The target is the Asp23/Gls24 family envelope stress response protein from Spiroplasma.

Target sequence: MYITLEKNSLGDIQIEDQLIKKIIHKDIKSNIDETLNLDVRVVWEHETTLFINIVINIEDRNNFSIDQNKIINSTYELIKKTIGIQPKTVSVSFV

Starting nanobody sequence: QVQLVESGGGLVQAGGSLRLSCAASRRNGYFVIIAWFRQAPGKEREFVAKIDNLDGSLTYGDSVKGRFTISRDNAEYLVYLQMDSLKPEDTAVYYCAAGVLEYLGGRLRTNLYWGQGTQVTVSS

A model of the two together, with the target as the first chain:
């Protein structure tokens, strides 16, 4: 994780995807709702088209309110601002 | 296109203090790690301190722990190295380095950038 400063890795795509996941995870927890239990899935097609799926775990909850549009819009803005690309899709799923 | 510029180096007597600064140019990209390294004449480059920008953790080299403090300005990605209780053995060129996640040339990559270095000389 911290060893990448000294090394260009042959696993660049895999490492970069994990960084994108962490950046999104941190943004949602820090800026939207620190109580969410979430995972982020990242997929690239042809290294040019980015798909993001935010998976929220609610299996121990009878009821709660989540602003999906805020999460989706914040994630689009975050990726555009930090990396300079527009994801093809950002979606939210529940498990 | 990321450029790192160090400042604040100079000559100081043993027991004194200096504060180094590292400034990064603005651009698209996420600074994952920002770090200080140093290199004394005839020696290999030595890790000094780093900030992990994802979890906020700070790490120090054993030779500087308790004497040096790394910090940052959240708004400008200015990173500081406060060096206290300086010793002649701290004499070196100090380099700022950053690992930056960026999309360049149609590819997402983590690129490593180095500053040009700033000289710190500690006299006895």

All structures and binding outcomes here are computed predictions, not laboratory measurements.

## Round 1

Problem: Do the CDR1 mutations G29E and Y30E help or harm the nanobody's predicted binding?

Solution: They harm it, and the starting design remains the reference. Binder G29 makes a backbone hydrogen bond with target T82, while Y30 rests against target I23 and T82. The variant has no reliable pose. Two negative charges probably suit this largely nonpolar helical patch poorly.

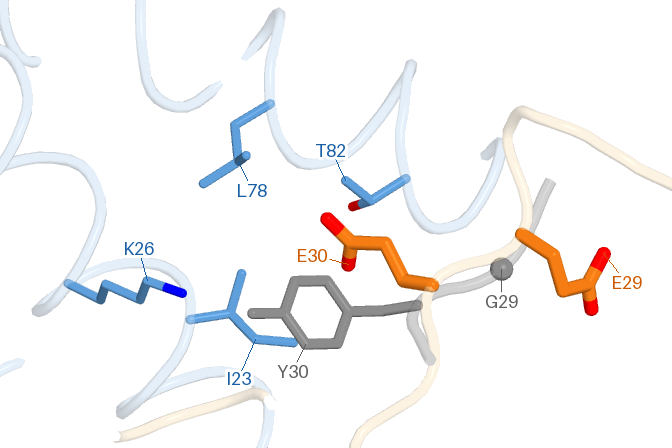
G29E and Y30E laid onto the earlier pose, with old side chains gray, new ones orange and target I23, K26, L78 and T82 blue. The close-ups each come from a single predicted structure, whose polar contacts are dashed; the text goes by what most predictions agree on, which may be fewer bonds.

## Round 2

Problem: How is predicted binding affected by L54I in CDR2 and Y103W in CDR3?

Solution: Positively, and both mutations enter the reference. Binder I54 keeps leucine's contacts with target K22 and I23. W103 retains target W44 and I85, adds T48 and I83, and forms a backbone hydrogen bond with I83. The pose shifts, and binder R107 loses its salt bridge to target E47. The broader ring may cover this hydrophobic patch better, though neither mutation is tested alone.

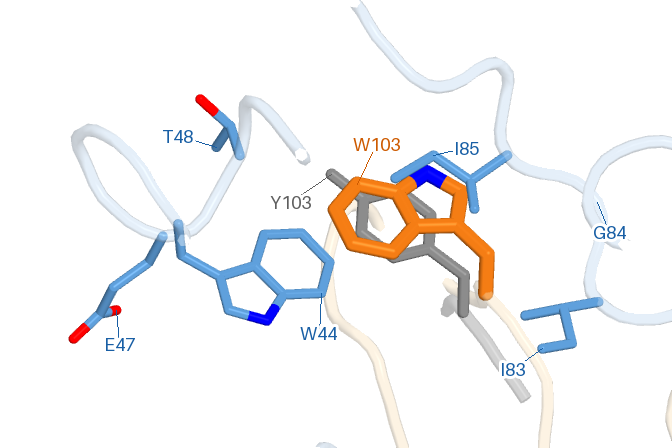
Y103W beside target W44, T48, I83 and I85.

## Round 3

Problem: What is the predicted binding consequence of Y30D in CDR1 with G106N in CDR3?

Solution: Decline, and a large one. Binder Y30 lies against target I23 and T82, whereas G106 only grazes target T48. The variant cannot be placed confidently. Aspartate probably covers the helices poorly, and losing glycine may also strain CDR3. The reference stands.

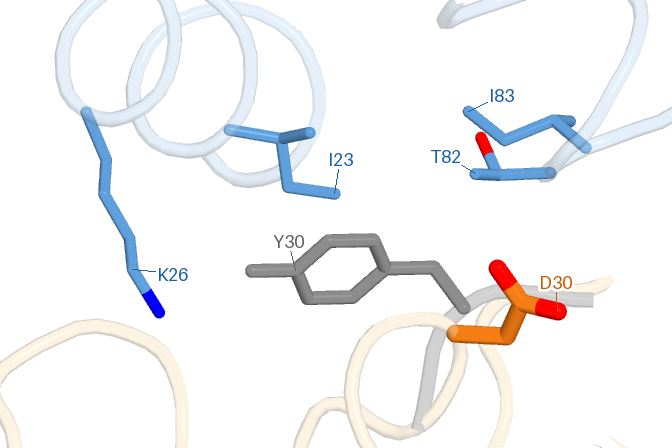
Y30D laid onto the earlier pose, near target I23, K26, T82 and I83.

## Round 4

Problem: Do A98W and T110K, both in CDR3, help or harm modelled binding?

Solution: They harm it, so neither is kept. Binder T110 touches target L5 and hydrogen-bonds to E16, while A98 has no stable contact. Lysine might seem a good partner for that glutamate, but no dependable pose emerges. A bulky tryptophan at the loop's base could be responsible, as could losing threonine's hydrogen bonding.

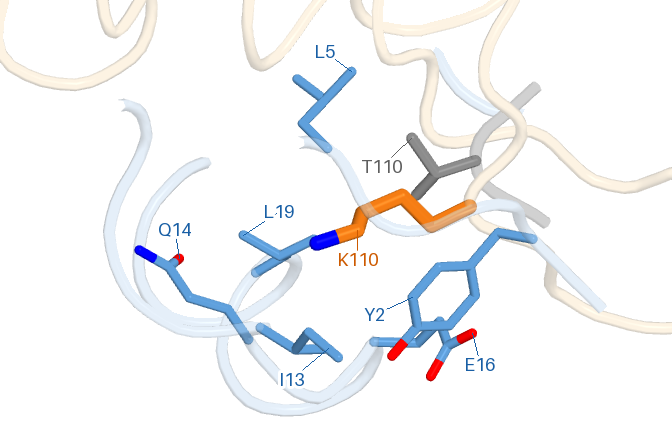
T110K with target Y2, L5, E16 and L19.

## Round 5

Problem: How does computed binding respond to I54Q in CDR2 and L101S in CDR3?

Solution: Very negatively, leaving the reference unchanged. Binder I54 sits against target K22 and I23, and L101 against target E16, L19 and I83. Both become polar, and the variant's position is uncertain. The likely cost is the loss of hydrophobic cover on the target's helices.

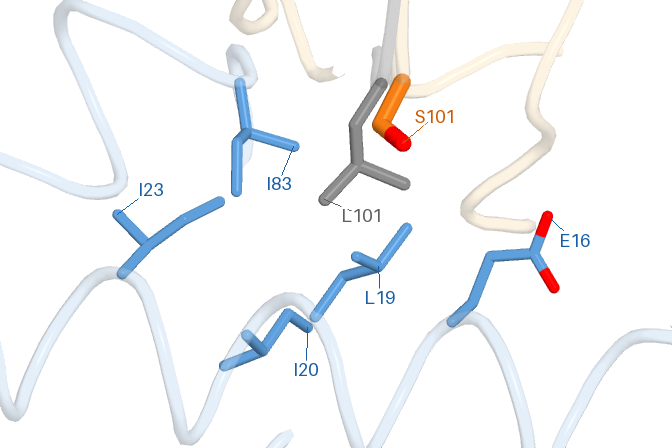
L101S laid onto the earlier pose, near target E16, L19 and I83.

## Round 6

Problem: What word describes the predicted effect on binding of G99E and T110R in CDR3?

Solution: Improvement, by a wide margin, and this becomes the reference. Binder G99 has no lasting contact, but E99 lies along target Y2, I3 and T4 and hydrogen-bonds to the I3 backbone. R110 trades threonine's contacts for packing against target Y2 and E16 and a salt bridge with E16. Binder L101 loses target L19. Together, the added hold on the target's N-terminal strand and the charge pairing plausibly explain the gain.

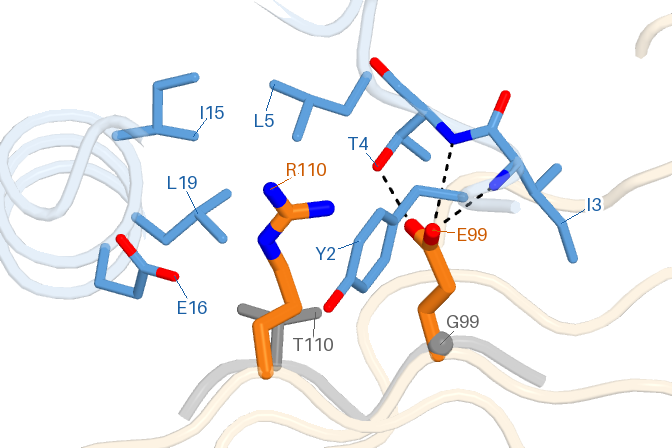
G99E and T110R beside target Y2, I3, T4 and E16.

## Round 7

Problem: Do L101Y and R110Y in CDR3 help or harm predicted binding?

Solution: They harm it badly and are dropped. Binder L101 contacts target E16 and I83, and R110 pairs with that same glutamate. No trustworthy pose is found for the variant. Tyrosine lacks the charge for a salt bridge at 110, and its ring may be too bulky at 101.

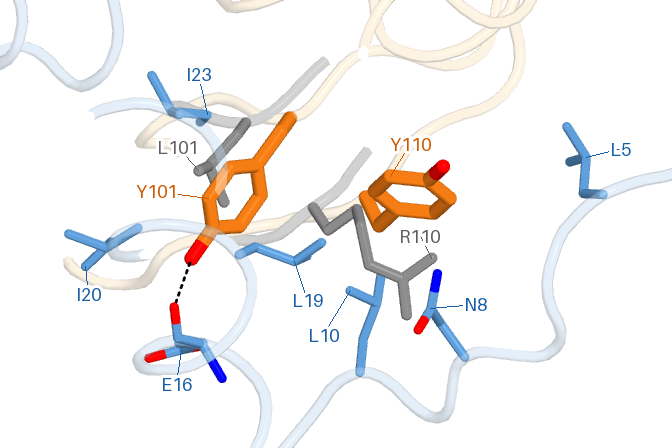
L101Y and R110Y near target L5, E16, L19 and I20.

## Round 8

Problem: How is modelled binding affected by V32M in CDR1 and R110V in CDR3?

Solution: Very negatively, so the reference holds. Binder M32 touches target L19 as valine does. V110 reaches target L5 and E16 but gives up Y2 and the salt bridge. Binder L101 regains target L19, while I54 loses target I23 and W103 loses target G84. The missing charge pair is a likely cause, though methionine may contribute.

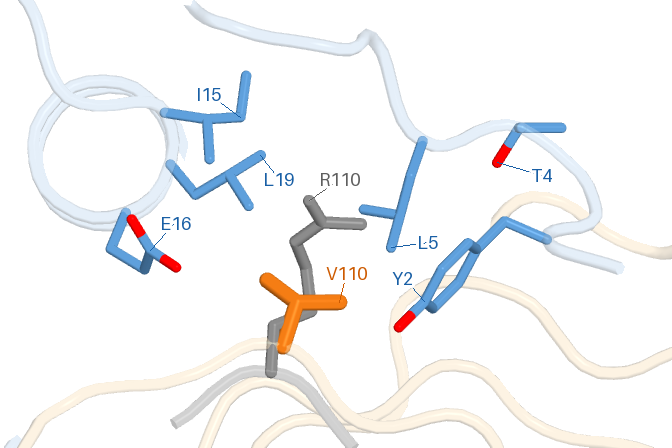
R110V beside target Y2, L5 and E16.

## Round 9

Problem: What change in binding is expected from N28T in CDR1 and L58I in CDR2?

Solution: None to speak of, and the reference stays. Binder position 28 only brushes target T82 with either residue, and 58 has no steady contact either way. Binder R110 picks up target I15, while R72 comes near the like-charged target K26. Mild substitutions at the margins seem to matter little here.

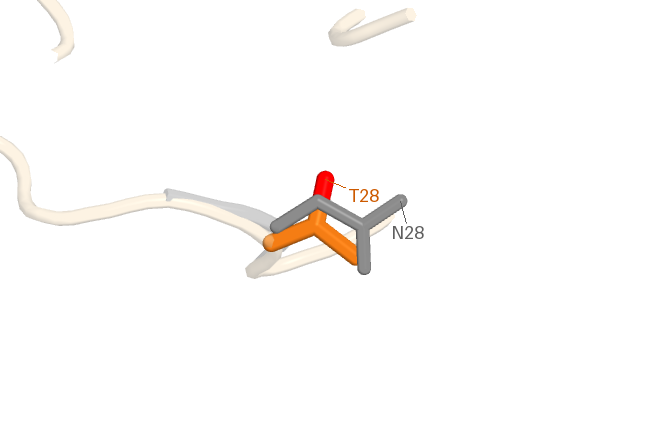
N28T, with no target residue near enough to draw.

## Round 10

Problem: Do A35S in CDR1 and S57T in CDR2 help or harm computed binding?

Solution: They help, and both join the reference. Their own contacts do not explain it: binder A35 touches target I3, whereas S35 has no stable contact, nor does either residue at 57. The effect may be indirect, since binder L101 recovers target L19 and R110 gains hydrogen bonds to the backbone of target L5 and E6.

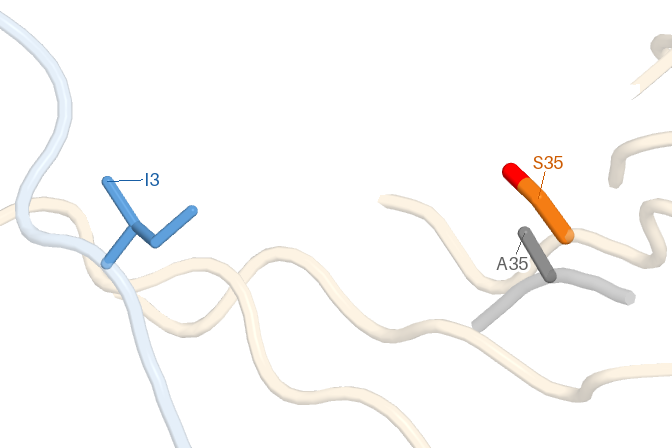
A35S near target I3.

## Round 11

Problem: How does predicted binding fare with L101F and L112F in CDR3?

Solution: Very poorly, and both leucines stay. Binder L101 fits among target E16, L19 and I83. L112 touches target L5 and pairs its backbone with target I3. The variant has no reliable pose despite remaining hydrophobic, which suggests that at least one site cannot accommodate a rigid ring.

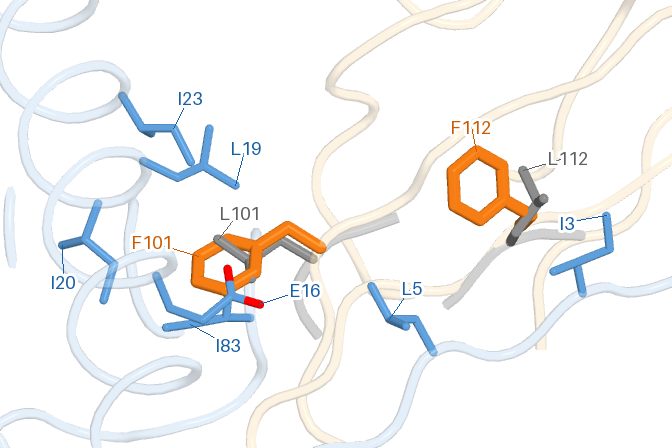
L101F and L112F with target I3, L5, E16, L19 and I83.

## Round 12

Problem: What word sums up the modelled effect on binding of Y30I in CDR1 and L112R in CDR3?

Solution: Decline, a steep one, so neither is kept. Binder Y30 covers target I23 and T82, and L112 lies along target I3 and L5. The new placement is uncertain. Isoleucine may lack the ring's reach, and arginine would put a charge beside nonpolar strand residues.

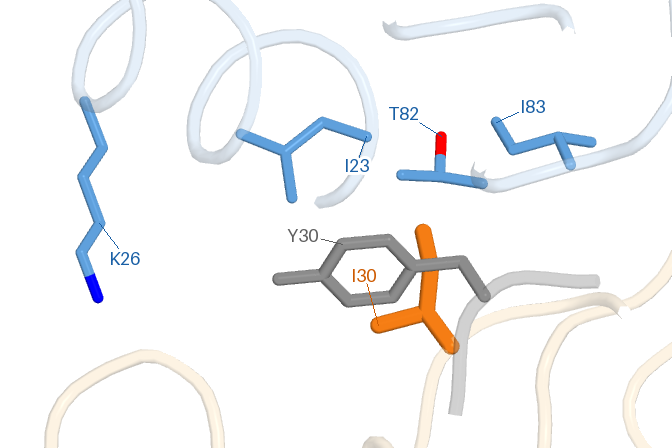
Y30I near target I23, K26, T82 and I83.

## Round 13

Problem: Are E99L and R110V in CDR3 predicted to help or harm binding?

Solution: To harm it greatly, so the reference stands. Binder R110 spans target L5, I15, E16 and L19, with a salt bridge to E16 and hydrogen bonds to L5 and E6. V110 keeps only packing against target E16. E99 contacts target L5, but L99 merely grazes I3. Binder W103 also loses its hydrogen bond to target I83. Dismantling arginine's network probably accounts for much of the loss.

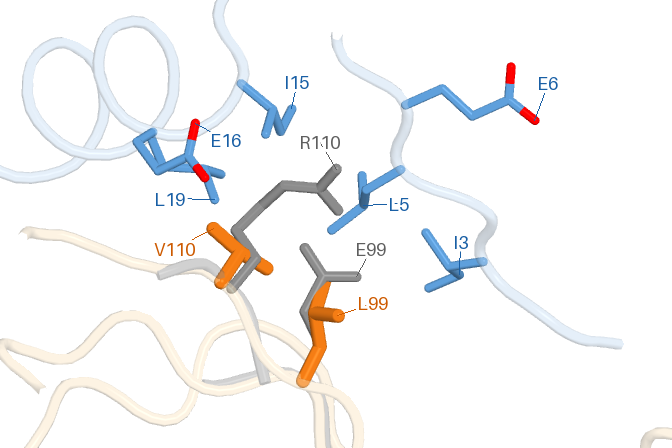
E99L and R110V beside target I3, L5, E6 and E16.

## Round 14

Problem: How is computed binding affected by E99L and W103Y in CDR3?

Solution: Negatively, and neither carries forward. Binder position 99 loses target L5. Y103 retains target W44, I83 and I85 and adds a hydrogen bond to the E47 backbone, but gives up T48 and G84. The pose shifts, parting binder R110 from target L5 and breaking binder N53's hydrogen bond to target K26. Either E99 or W103 may help keep the wider interface aligned.

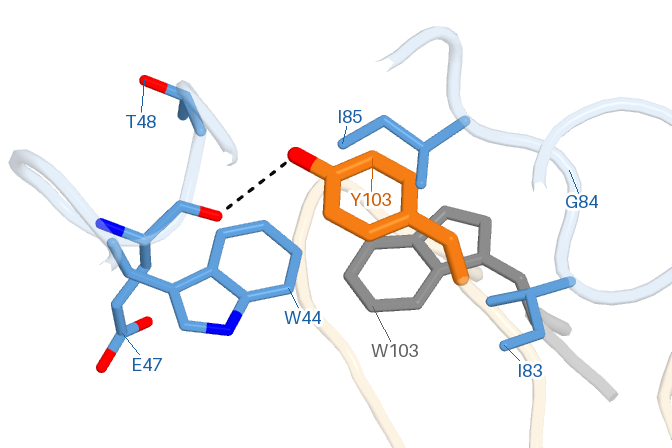
W103Y with target W44, E47, T48, I83 and I85.

## Round 15

Problem: What is the predicted binding result of G29D in CDR1 and W103S in CDR3?

Solution: Decline, and a severe one, leaving the reference in place. Binder G29 hydrogen-bonds to the backbone of target T82, and W103 spreads across target W44, T48 and I83 to I85. No convincing pose remains. Serine is probably too small and polar for that surface, and aspartate may distort the CDR1 backbone.

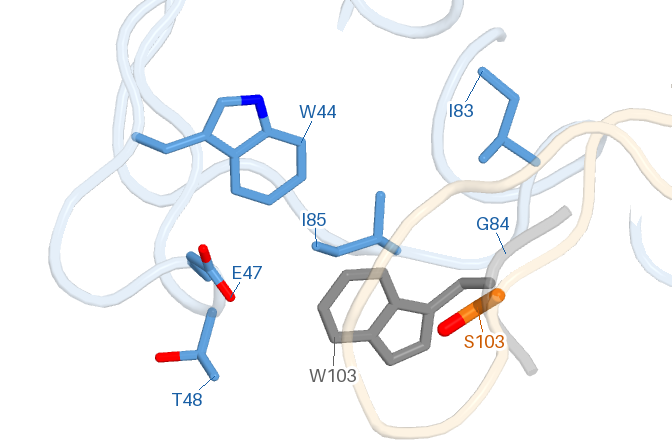
W103S laid onto the earlier pose, near target W44, T48, I83 and I85.

## Round 16

Problem: Do L104I and L112F in CDR3 help or harm modelled binding?

Solution: They harm it sharply and are discarded. Binder position 104 loses only a glancing contact with target Y2. F112, however, keeps neither leucine's backbone hydrogen bond with target I3 nor its packing against L5. Binder E99 and R110 lose target L5 too, suggesting that the ring pushes the target's strand away from CDR3.

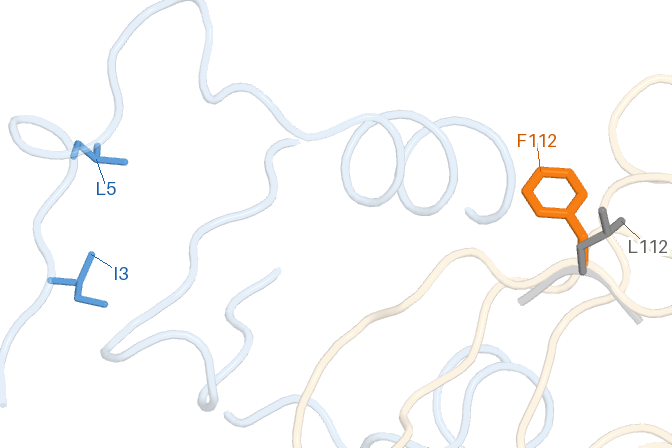
L112F near target I3 and L5.

## Round 17

Problem: How does predicted binding respond to W103F and R110V in CDR3?

Solution: Negatively, so the reference is unchanged. Binder F103 holds only target W44 and I85. V110 touches target L5 and E16, with a backbone hydrogen bond to E16 but no salt bridge. The pose shifts, and binder N111 and L112 lose their hydrogen bonds to the target's strand. New packing by binder I33 and L108 apparently cannot make up for the two smaller side chains.

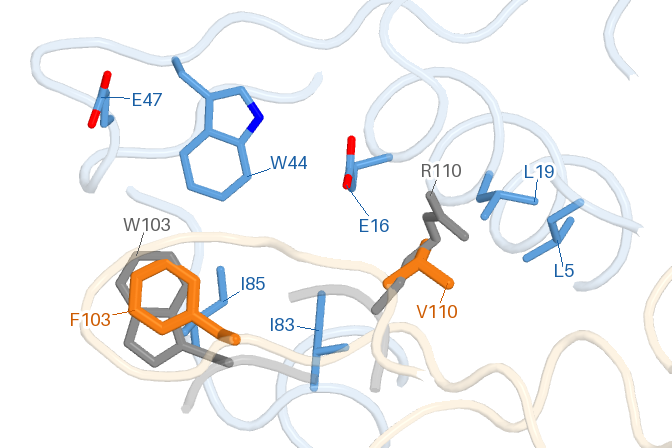
W103F and R110V beside target L5, E16, W44 and I85.

## Round 18

Problem: What word describes the expected effect on binding of L108F and N111R in CDR3?

Solution: Decline, a large one, and neither is kept. Binder L108 nestles among target E16, I20 and W44, while N111 touches target Y2 and hydrogen-bonds to T4. The variant cannot be positioned reliably. Phenylalanine may crowd its site, and arginine may be too long to reproduce asparagine's hydrogen bond.

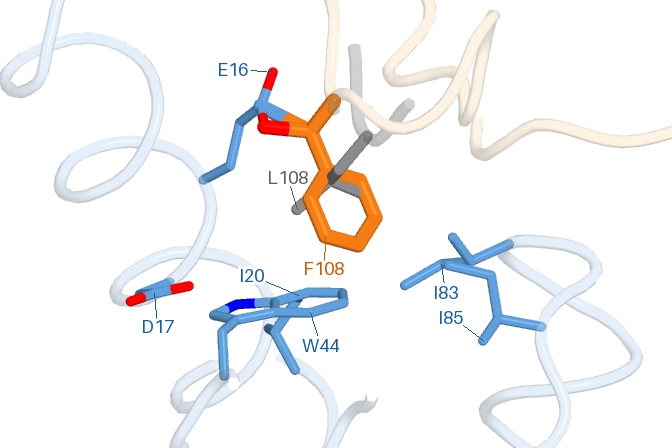
L108F with target E16, I20, W44 and I83.

## The final design

The best design is the reference from round 10, carrying A35S, L54I, S57T, G99E, Y103W and T110R. It is predicted to bind far better than the start, with a confidently modelled interface.

Final sequence: QVQLVESGGGLVQAGGSLRLSCAASRRNGYFVIISWFRQAPGKEREFVAKIDNIDGTLTYGDSVKGRFTISRDNAEYLVYLQMDSLKPEDTAVYYCAAEVLEWLGGRLRRNLYWGQGTQVTVSS

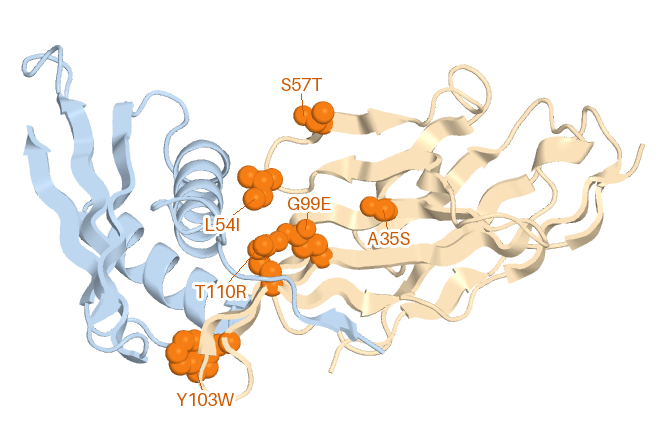
The final complex, with the target pale blue, the binder pale orange and the side chains that differ from the start as orange spheres.

## What this target wants

The predictions favor a CDR3 that covers the target's hydrophobic surface and runs along its N-terminal strand. Every mutation comes paired with another, so preferences at single positions are inferences.

At binder 103, they favor tryptophan, broad enough to span target W44, T48 and I83 to I85. At 110, they favor arginine, which pairs with target E16 and packs against L5, I15 and L19, with glutamate at binder 99 also touching target L5. Leucine suits binder 101, 108 and 112, while binder R110, N111, L112 and W114 hydrogen-bond along the target's N-terminus.

On the target's helices, the predictions favor keeping binder G29 and Y30, with aliphatic side chains at 32 and 54. Binder S35 and T57 help as a pair, apparently indirectly.

They weigh against acidic residues at binder 29 and 30, aromatic rings in place of the three interface leucines, polar or charged replacements for hydrophobic contacts, smaller side chains at 103, and giving up arginine at 110.